The target was an ADF-H domain-containing protein from Digenea.

Target sequence: MSKPEVAAVSSEASETLQKFKFRKSKTHDVLILKIDRKSLLIEQENFVEDIPLDNLVDELPSHEPRYVLVIYRYEKELGRVVYPYCMVFSTPEGCPPMLKMLYTASLPSVVEKSGVGKVFELRDVEDFSEAWLREQLENER

Starting minibinder sequence: MTVIEQMLQFFAGEASHEDTIELKKFTIRLFQKQAREKKNAHKTLYRIVKSTLALFKKELARLEAQ

The predicted pose of the binder on its target:
């Protein structure tokens, strides 16, 4: 039996994750989830279609964690295009420790519900860029 | 009181010093368990849990010294 997490992905967020994962988009798309501290449910905070990824930093708080689901449009050689689906787990150093704990303890549930295969930790929001994400994806092979 | 109820109390600003210590102690045990479970199963989650555990051990030591 799967053990309960600390914060649970809401029914609405689960539906959003499925729609996000199976979009037939041809762009960079981002879905940002947060934990609602009053209910301890994981809910959608923001969805951005066709985002310039270097602008993602403007959507992330510097003092709270976030779960960031990314569909990255990656052009390979010979005109091939693939769409890696991954998570950026944003945990800036300015986060209150108890909030980081809440997000970390709940992270396995989000990985399960989202179906991402790769998780990349972002410890400073200002380090995020398209180049950074591409490097993470290429280093994972 | 459940961990969920303790966290809600904490984020509402209603946890006492003693309640906060107890929540942090429970959380350390949770992450120790998660670290053991993830060590050979999910390398990235293992690293994230370990770094968070180290942070909480440091915070607990500071809080108990008050």
């Amino acid at each position: 039996m799967s053990k309960p997490e600390v914060a649970a992905v809401s029914s609405e967020a689960s539906e959003t994750l499925q729609k996000f994962k199976f979009r037939k988009s041809k762009t960079h798309d981002v879905l940002i989830l947060k934990i609602d501290r009053k209910s301890l449910l994981i809910e959608q905070e923001n969805f951005v279609e066709d985002i310039p990824l270097d602008n993602l930093v403007d959507e992330l708080p510097s003092h709270e964690p976030r779960y960031v689901l990314v569909i990255y449009r990656y052009e390979k050689e010979l005109g091939r295009v693939v769409y890696p689906y991954c998570m950026v787990f944003s945990t800036p150093e300015g986060c209150p420790p108890m909030l980081k704990m809440l997000y970390t303890a709940s992270l396995p549930s989000v990985v399960e519900k989202s179906g991402v295969g790769k998780v990349f930790e972002l410890r400073d929001v200002e380090d995020f860029s398209e180049a950074w994400l591409r490097e993470q994806l290429e280093n994972e092979r | 009181m459940t961990v969920i109820e303790q966290m809600l109390q904490f984020f509402a600003g209603e946890a006492s010093h003693e309640d906060t210590i107890e929540l942090k102690k429970f959380t350390i045990r949770l992450f120790q368990k998660q670290a053991r479970e993830k060590k050979n199963a999910h390398k990235t989650l293992y690293r994230i849990v370990k770094s968070t555990l180290a942070l909480f051990k440091k915070e607990l030591a500071r809080l108990e010294a008050q």

All structures and changes in binding described here were computed by a predictive model, and none was measured in the laboratory.

## Variant 1: p.Leu23His

In the starting design, Leu23 of the binder's second helix rested against target Met98. With the swap p.Leu23His, predicted affinity fell sharply. The variant could not be placed on the target with confidence, so its contacts were unknown. Histidine is more polar than leucine and was probably a poor partner for the methionine side chain.

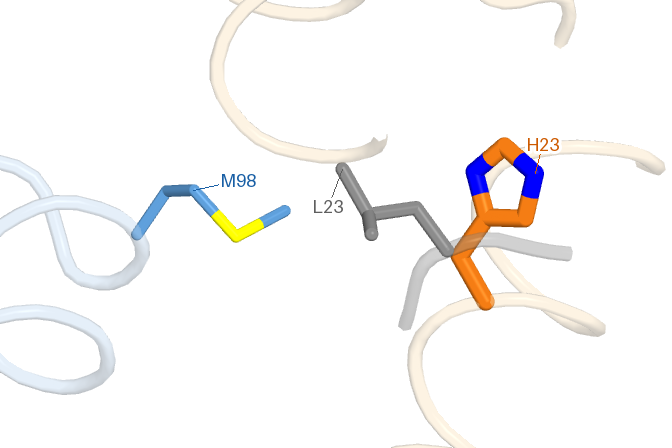
The swap p.Leu23His beside target Met98, with the old side chain in gray, the new one in orange and the target in blue. These views use one predicted model apiece and draw its polar contacts as dashes; a bond that most other predictions lack is treated as absent in the text.

## Variant 2: p.Ile4Arg and p.Phe10Tyr

The swaps p.Ile4Arg and p.Phe10Tyr were made together in the binder's first helix, where Ile4 touched target Leu40 and Phe10 touched target Met98. Predicted binding was stronger, and both were carried forward.

Arg4 still lay against target Leu40 and added hydrogen bonds to the backbone of target Val6, Ser39 and Leu40, while Tyr10 stayed on Met98. Nearby, binder Met7 reached target Met98, and binder Leu8 shifted from target Lys38 to Ser39. The hydrogen bonds offered a plausible explanation, although this variant did not separate the two swaps.

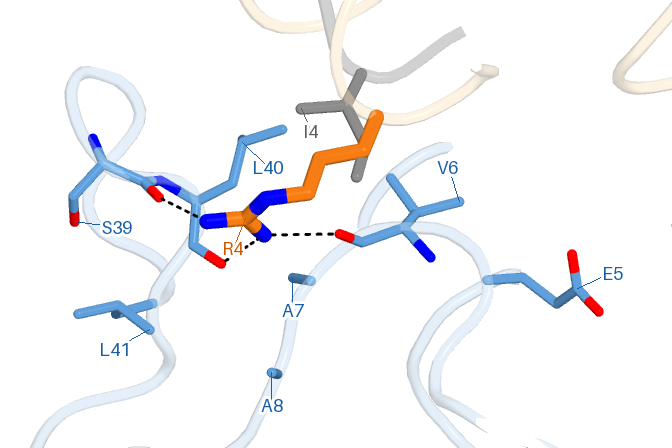
The swap p.Ile4Arg among target residues including Val6, Ser39 and Leu40.

## Variant 3: p.Ser51Ala

Ser51, in the binder's third helix, formed a hydrogen bond with target Arg123. Removing its hydroxyl through p.Ser51Ala was predicted to be harmless but brought no advantage, and serine was retained. Ala51 had no lasting contact with the target, which suggested that the bond contributed little, perhaps because water could serve the arginine equally well.

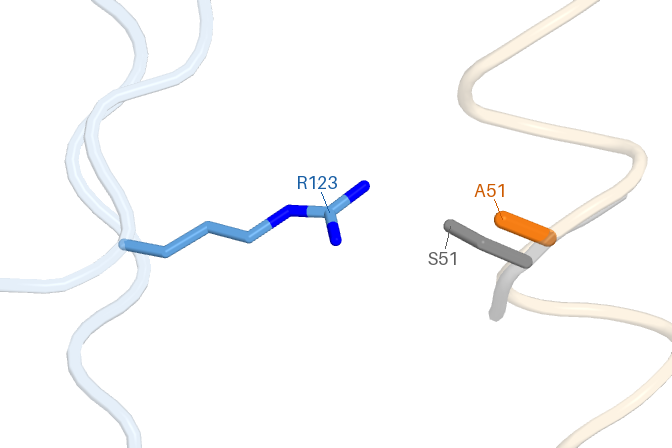
The swap p.Ser51Ala and target Arg123.

## Variant 4: p.Lys24Val

The swap p.Lys24Val replaced a lysine in the binder's second helix that lay against target Met98. Predicted affinity rose markedly, making this the best design so far. Val24 touched target Met101 as well as Met98. A compact nonpolar side chain probably suited these methionines better than a flexible, charged one, since shielding a charge from water is costly.

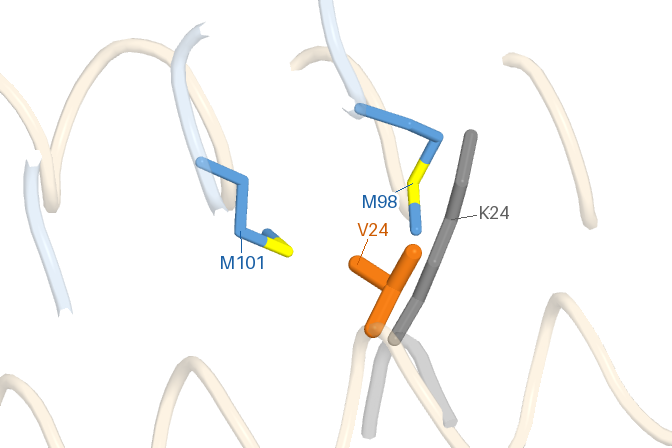
The swap p.Lys24Val next to target Met98 and Met101.

## Variant 5: p.Phe56Val

Phe56 of the binder's third helix spanned target Pro97, Lys100 and Met101. After p.Phe56Val, predicted binding was essentially unchanged, and the swap was not kept. Of those partners, Val56 retained only Met101. Among other adjustments, binder Thr52 gained a hydrogen bond to target Thr104 and binder Leu55 met target Pro97, which may have offset the missing ring.

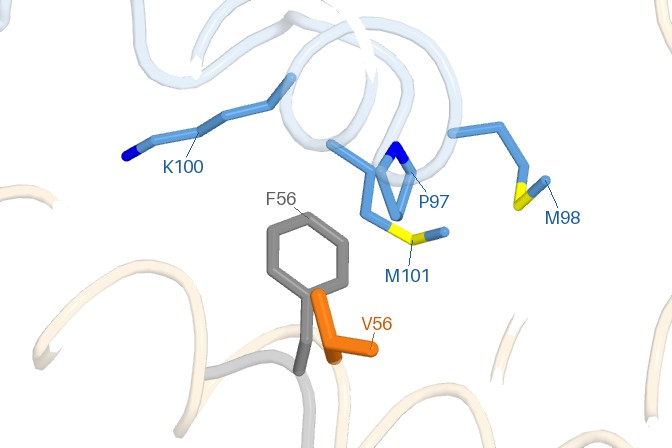
The swap p.Phe56Val with target Pro97, Met98, Lys100 and Met101.

## Variant 6: p.Arg4Lys

Binder Arg4 lay against target Val6 and Leu40 and was hydrogen-bonded to their backbone and that of Ser39. The charge-preserving swap p.Arg4Lys was expected to reduce affinity. Lys4 touched only Leu40 and formed none of these bonds. Positive charge alone therefore seemed insufficient: arginine's broad guanidinium group can bridge backbone carbonyls in a way that lysine's amino group cannot easily copy.

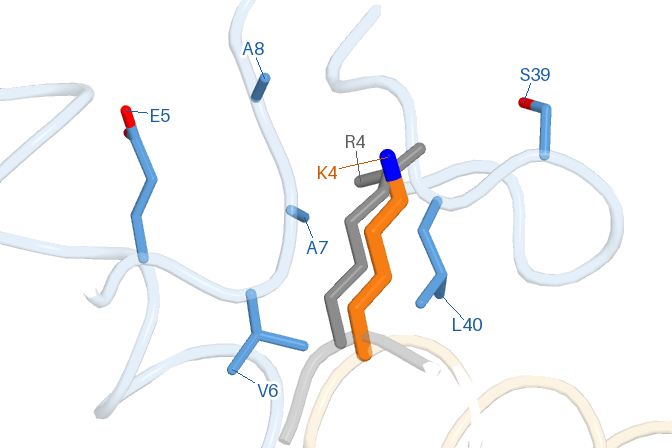
The swap p.Arg4Lys near target Val6, Ser39 and Leu40.

## Variant 7: p.Leu8Gly

In the binder's first helix, p.Leu8Gly removed a side chain that contacted target Ser39 and Leu40. The variant was inferior by the score. Gly8 only grazed Leu40, and elsewhere binder Lys38 came near the similarly charged target Lys3. Lost nonpolar contact was the likeliest cause, possibly compounded by glycine's tendency to destabilize helices.

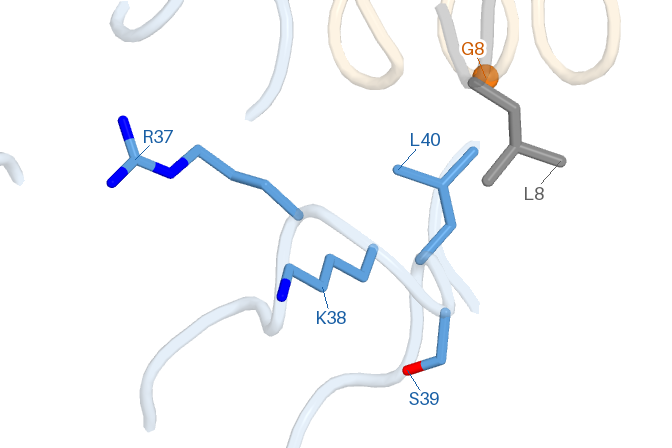
The swap p.Leu8Gly alongside target Arg37, Lys38, Ser39 and Leu40.

## Variant 8: p.Leu55Ile

Leu55, in the binder's third helix, made only marginal contact with target Lys100. Exchanging it for its isomer, p.Leu55Ile, left predicted affinity about level, and leucine stayed. Ile55 brushed the same lysine just as lightly. With so little of either side chain engaged, the position of the branch apparently mattered little.

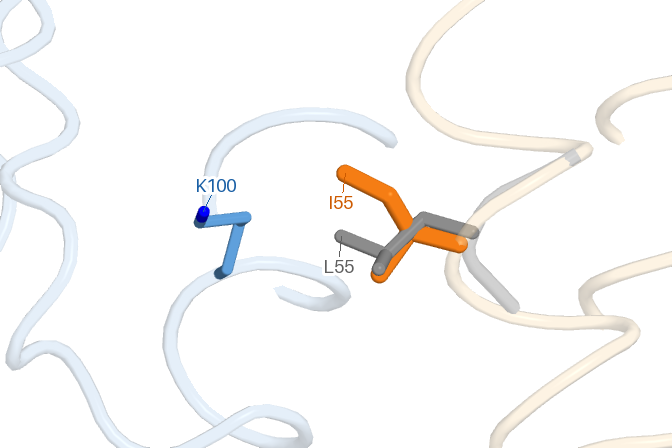
The swap p.Leu55Ile and target Lys100.

## Variant 9: p.Thr27Trp

The swap p.Thr27Trp put a large aromatic group in the binder's second helix, where threonine had touched target Met101. Predicted binding was weaker.

Trp27 reached target Val6 and Ala105 in addition to Met101. However, binder Arg4 lost its nonpolar contact with target Val6 and its hydrogen bond to the Leu40 backbone, and binder Leu8 left target Ser39. The indole seemed to intrude on the site occupied by the first helix, costing more than its own contacts supplied.

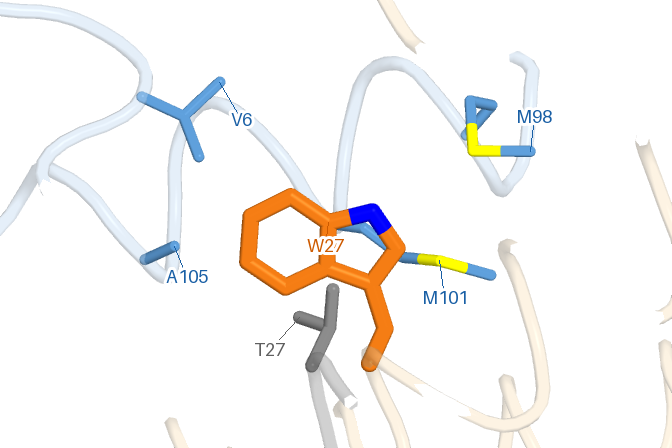
The swap p.Thr27Trp among target Val6, Met98, Met101 and Ala105.

## Variant 10: p.Gln34Phe

Gln34 of the binder's second helix was hydrogen-bonded to the backbone of target Ala105. The swap p.Gln34Phe was predicted to be neutral and was not adopted. Phe34 lay against target Pro108 instead, while binder His42 gained a hydrogen bond to the target Val116 backbone and contacts with Gly117 and Lys118. One set of interactions appeared to have been traded for another of similar worth.

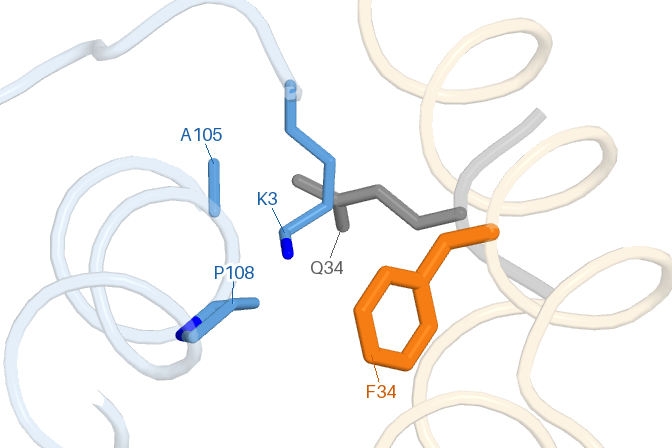
The swap p.Gln34Phe with target Lys3, Ala105 and Pro108.

## Variant 11: p.Arg4Trp

With p.Arg4Trp, an indole replaced the binder's arginine side chain that bonded to the backbone of target Val6, Ser39 and Leu40. Predicted affinity fell steeply. Trp4 preserved the nonpolar contacts with Val6 and Leu40 but none of the hydrogen bonds. Together with the lysine variant, this pointed to backbone recognition as arginine's main contribution, since neither charge nor bulk replaced it.

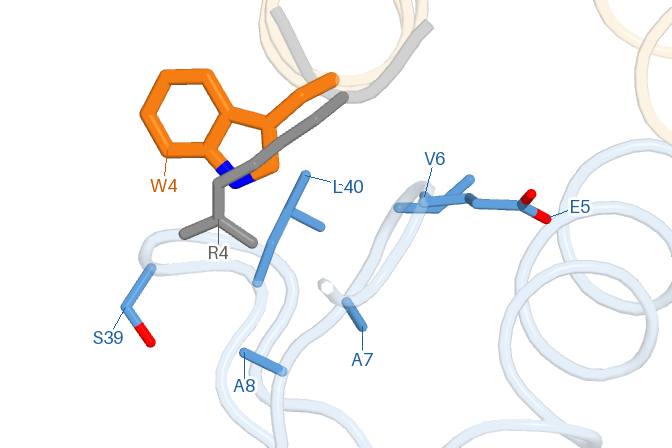
The swap p.Arg4Trp beside target Val6, Ser39 and Leu40.

## Variant 12: p.Ile48Trp

Ile48, in the binder's third helix, sat on a nonpolar patch formed by target Phe89, Leu107 and Val119. The p.Ile48Trp variant was comparable by the score, so isoleucine remained. Trp48 kept Phe89 and Leu107 and reached target Thr104 and Glu121, while binder Leu45 took up contact with Val119. The patch seemed able to accommodate a larger group by redistributing its contacts, without net benefit.

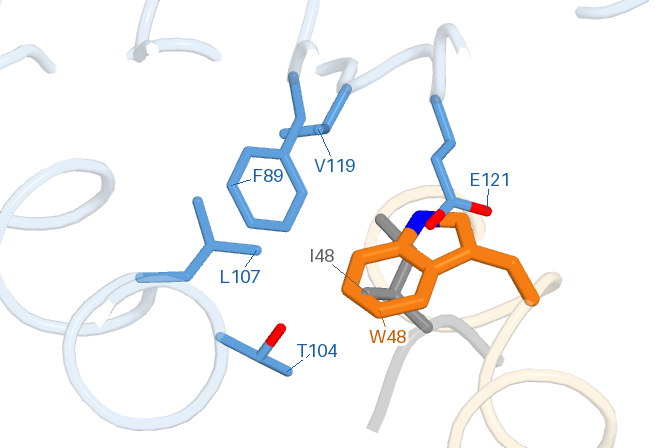
The swap p.Ile48Trp among target Phe89, Thr104, Leu107, Val119 and Glu121.

## Variant 13: p.Leu30Tyr

Leu30 of the binder's second helix lay just within reach of target Val6 and Ala105. The swap p.Leu30Tyr was predicted to be harmful. Tyr30 settled against Ala105, and binder Gln34 lost its hydrogen bond to that residue's backbone. Because p.Gln34Phe had given up the same bond without penalty, this was at most a partial explanation; the larger ring may also have crowded its neighbors.

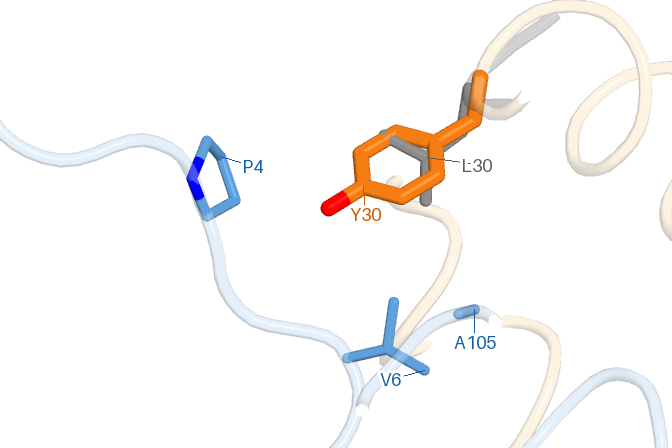
The swap p.Leu30Tyr near target Pro4, Val6 and Ala105.

## Variant 14: p.Lys50Met

Lys50, in the binder's third helix, had no persistent partner on the target. Predicted binding was weaker after p.Lys50Met. Met50 likewise stayed clear of the target, so the contacts did not explain the result. An effect within the binder, such as the loss of a useful surface charge, was possible.

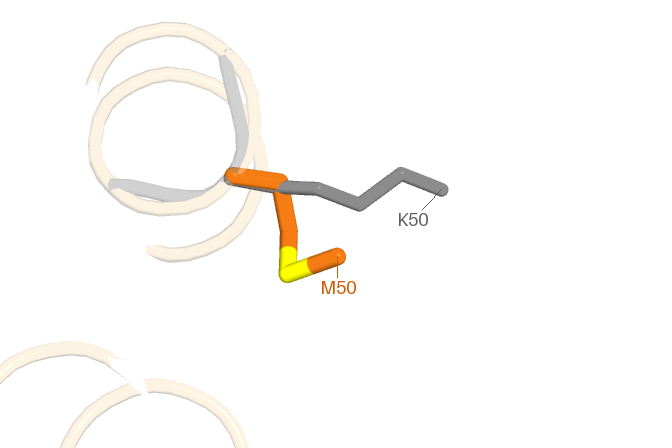
The swap p.Lys50Met, with no target residue near enough to be shown.

## Variant 15: p.Leu23Asp

The swap p.Leu23Asp introduced a short acidic side chain where binder Leu23 met target Met98. It was expected to reduce affinity greatly. Asp23 made no sustained contact with the target, and binder Leu8, Gln34 and Phe56 each lost an interaction, spreading the disturbance across all three helices. As with histidine, the result suggested that this position needed a nonpolar residue, to cover Met98 and perhaps to support the binder's own fold.

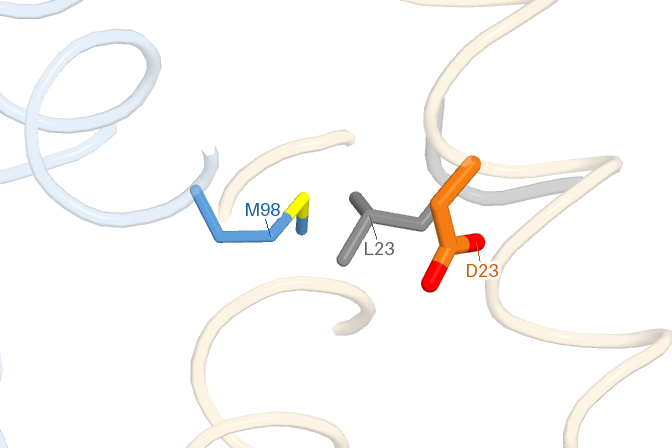
The swap p.Leu23Asp and target Met98.

## Variant 16: p.Phe56Ala

In the binder's third helix, p.Phe56Ala removed the ring that lay across target Pro97, Lys100 and Met101. Predicted affinity rose, and the variant became the best design so far.

Ala56 touched only Met101, but binder Thr52 now rested on target Lys100 and Met101, and binder Lys38 on target Pro108. Meanwhile, binder Val24 lost contact with target Met98 and Met101. A very small side chain may have let the third helix seat more closely, whereas the branched valine tried earlier was perhaps still too bulky or less suited to a helix.

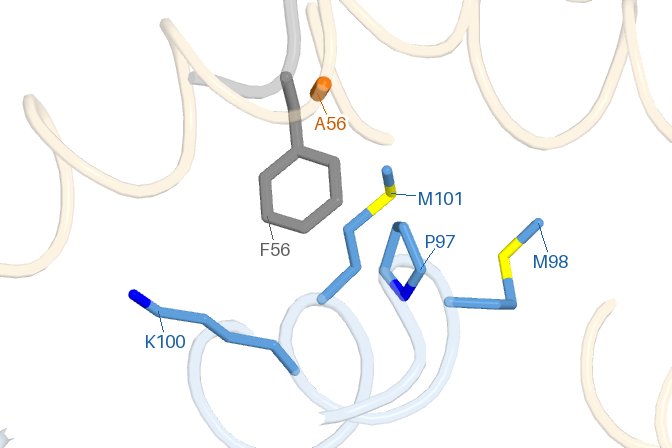
The swap p.Phe56Ala with target Pro97, Met98, Lys100 and Met101.

## Variant 17: p.Ser51Tyr

In the best design so far, binder Ser51 only skimmed target Lys100 and Arg123. Enlarging it through p.Ser51Tyr made no appreciable difference to predicted binding, and the swap was not kept. Tyr51 lay against Arg123, while binder Thr52 lost contact with Lys100. As the alanine variant had also suggested, engaging Arg123 from this position seemed to offer little.

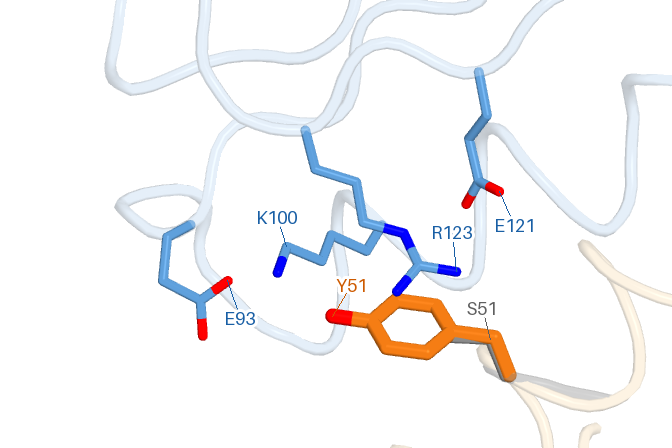
The swap p.Ser51Tyr among target Glu93, Lys100, Glu121 and Arg123.

## The best design and the target's preferences

The best design overall was variant 16, which combined p.Ile4Arg, p.Phe10Tyr, p.Lys24Val and p.Phe56Ala. Its predicted binding was far stronger than that of the starting design, and its interface was modelled with confidence.

Final sequence: MTVREQMLQYFAGEASHEDTIELVKFTIRLFQKQAREKKNAHKTLYRIVKSTLALAKKELARLEAQ

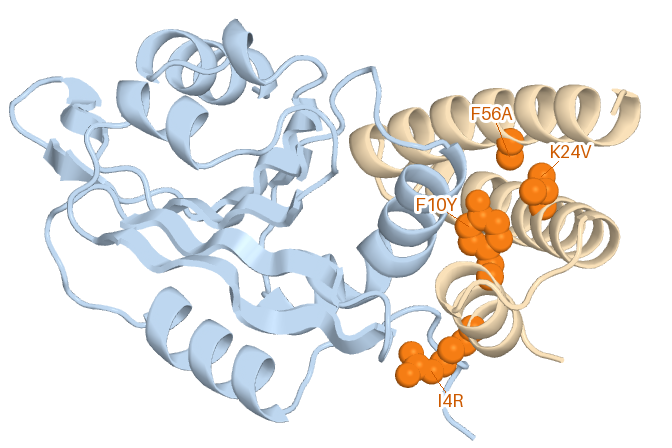
The whole final complex, with the target in pale blue, the binder in pale orange and the side chains that differ from the start as orange spheres.

The predictions favored a largely nonpolar binder face over the target's helical surface from Pro97 to Ala105. Binder Met7, Tyr10, Phe11 and Leu23 surrounded target Met98, while binder Phe31, Thr52 and Ala56 met target Met101. Alongside, binder Thr44, Leu45 and Ile48 covered the patch containing target Phe89, Leu107 and Val119. Several of these positions were never varied alone, so their roles rested on the modelled contacts.

At the target's loops around Val6 and Ser39, the predictions favored arginine at binder position 4 for backbone hydrogen bonding, supported by leucine at 8. Elsewhere in the binder they preferred leucine at 23, alanine at 56 and valine over lysine at 24, although Val24 no longer touched the target in the final model. They disfavored polar or charged residues at 23, lysine or tryptophan at 4, glycine at 8, large aromatic rings at 27 and 30 and, for unclear reasons, methionine at 50. Positions 34, 48, 51 and 55 tolerated the swaps tried without gain. Overall, the predictions favored compact nonpolar side chains near the target's methionines, with the arginine's backbone bonds left undisturbed.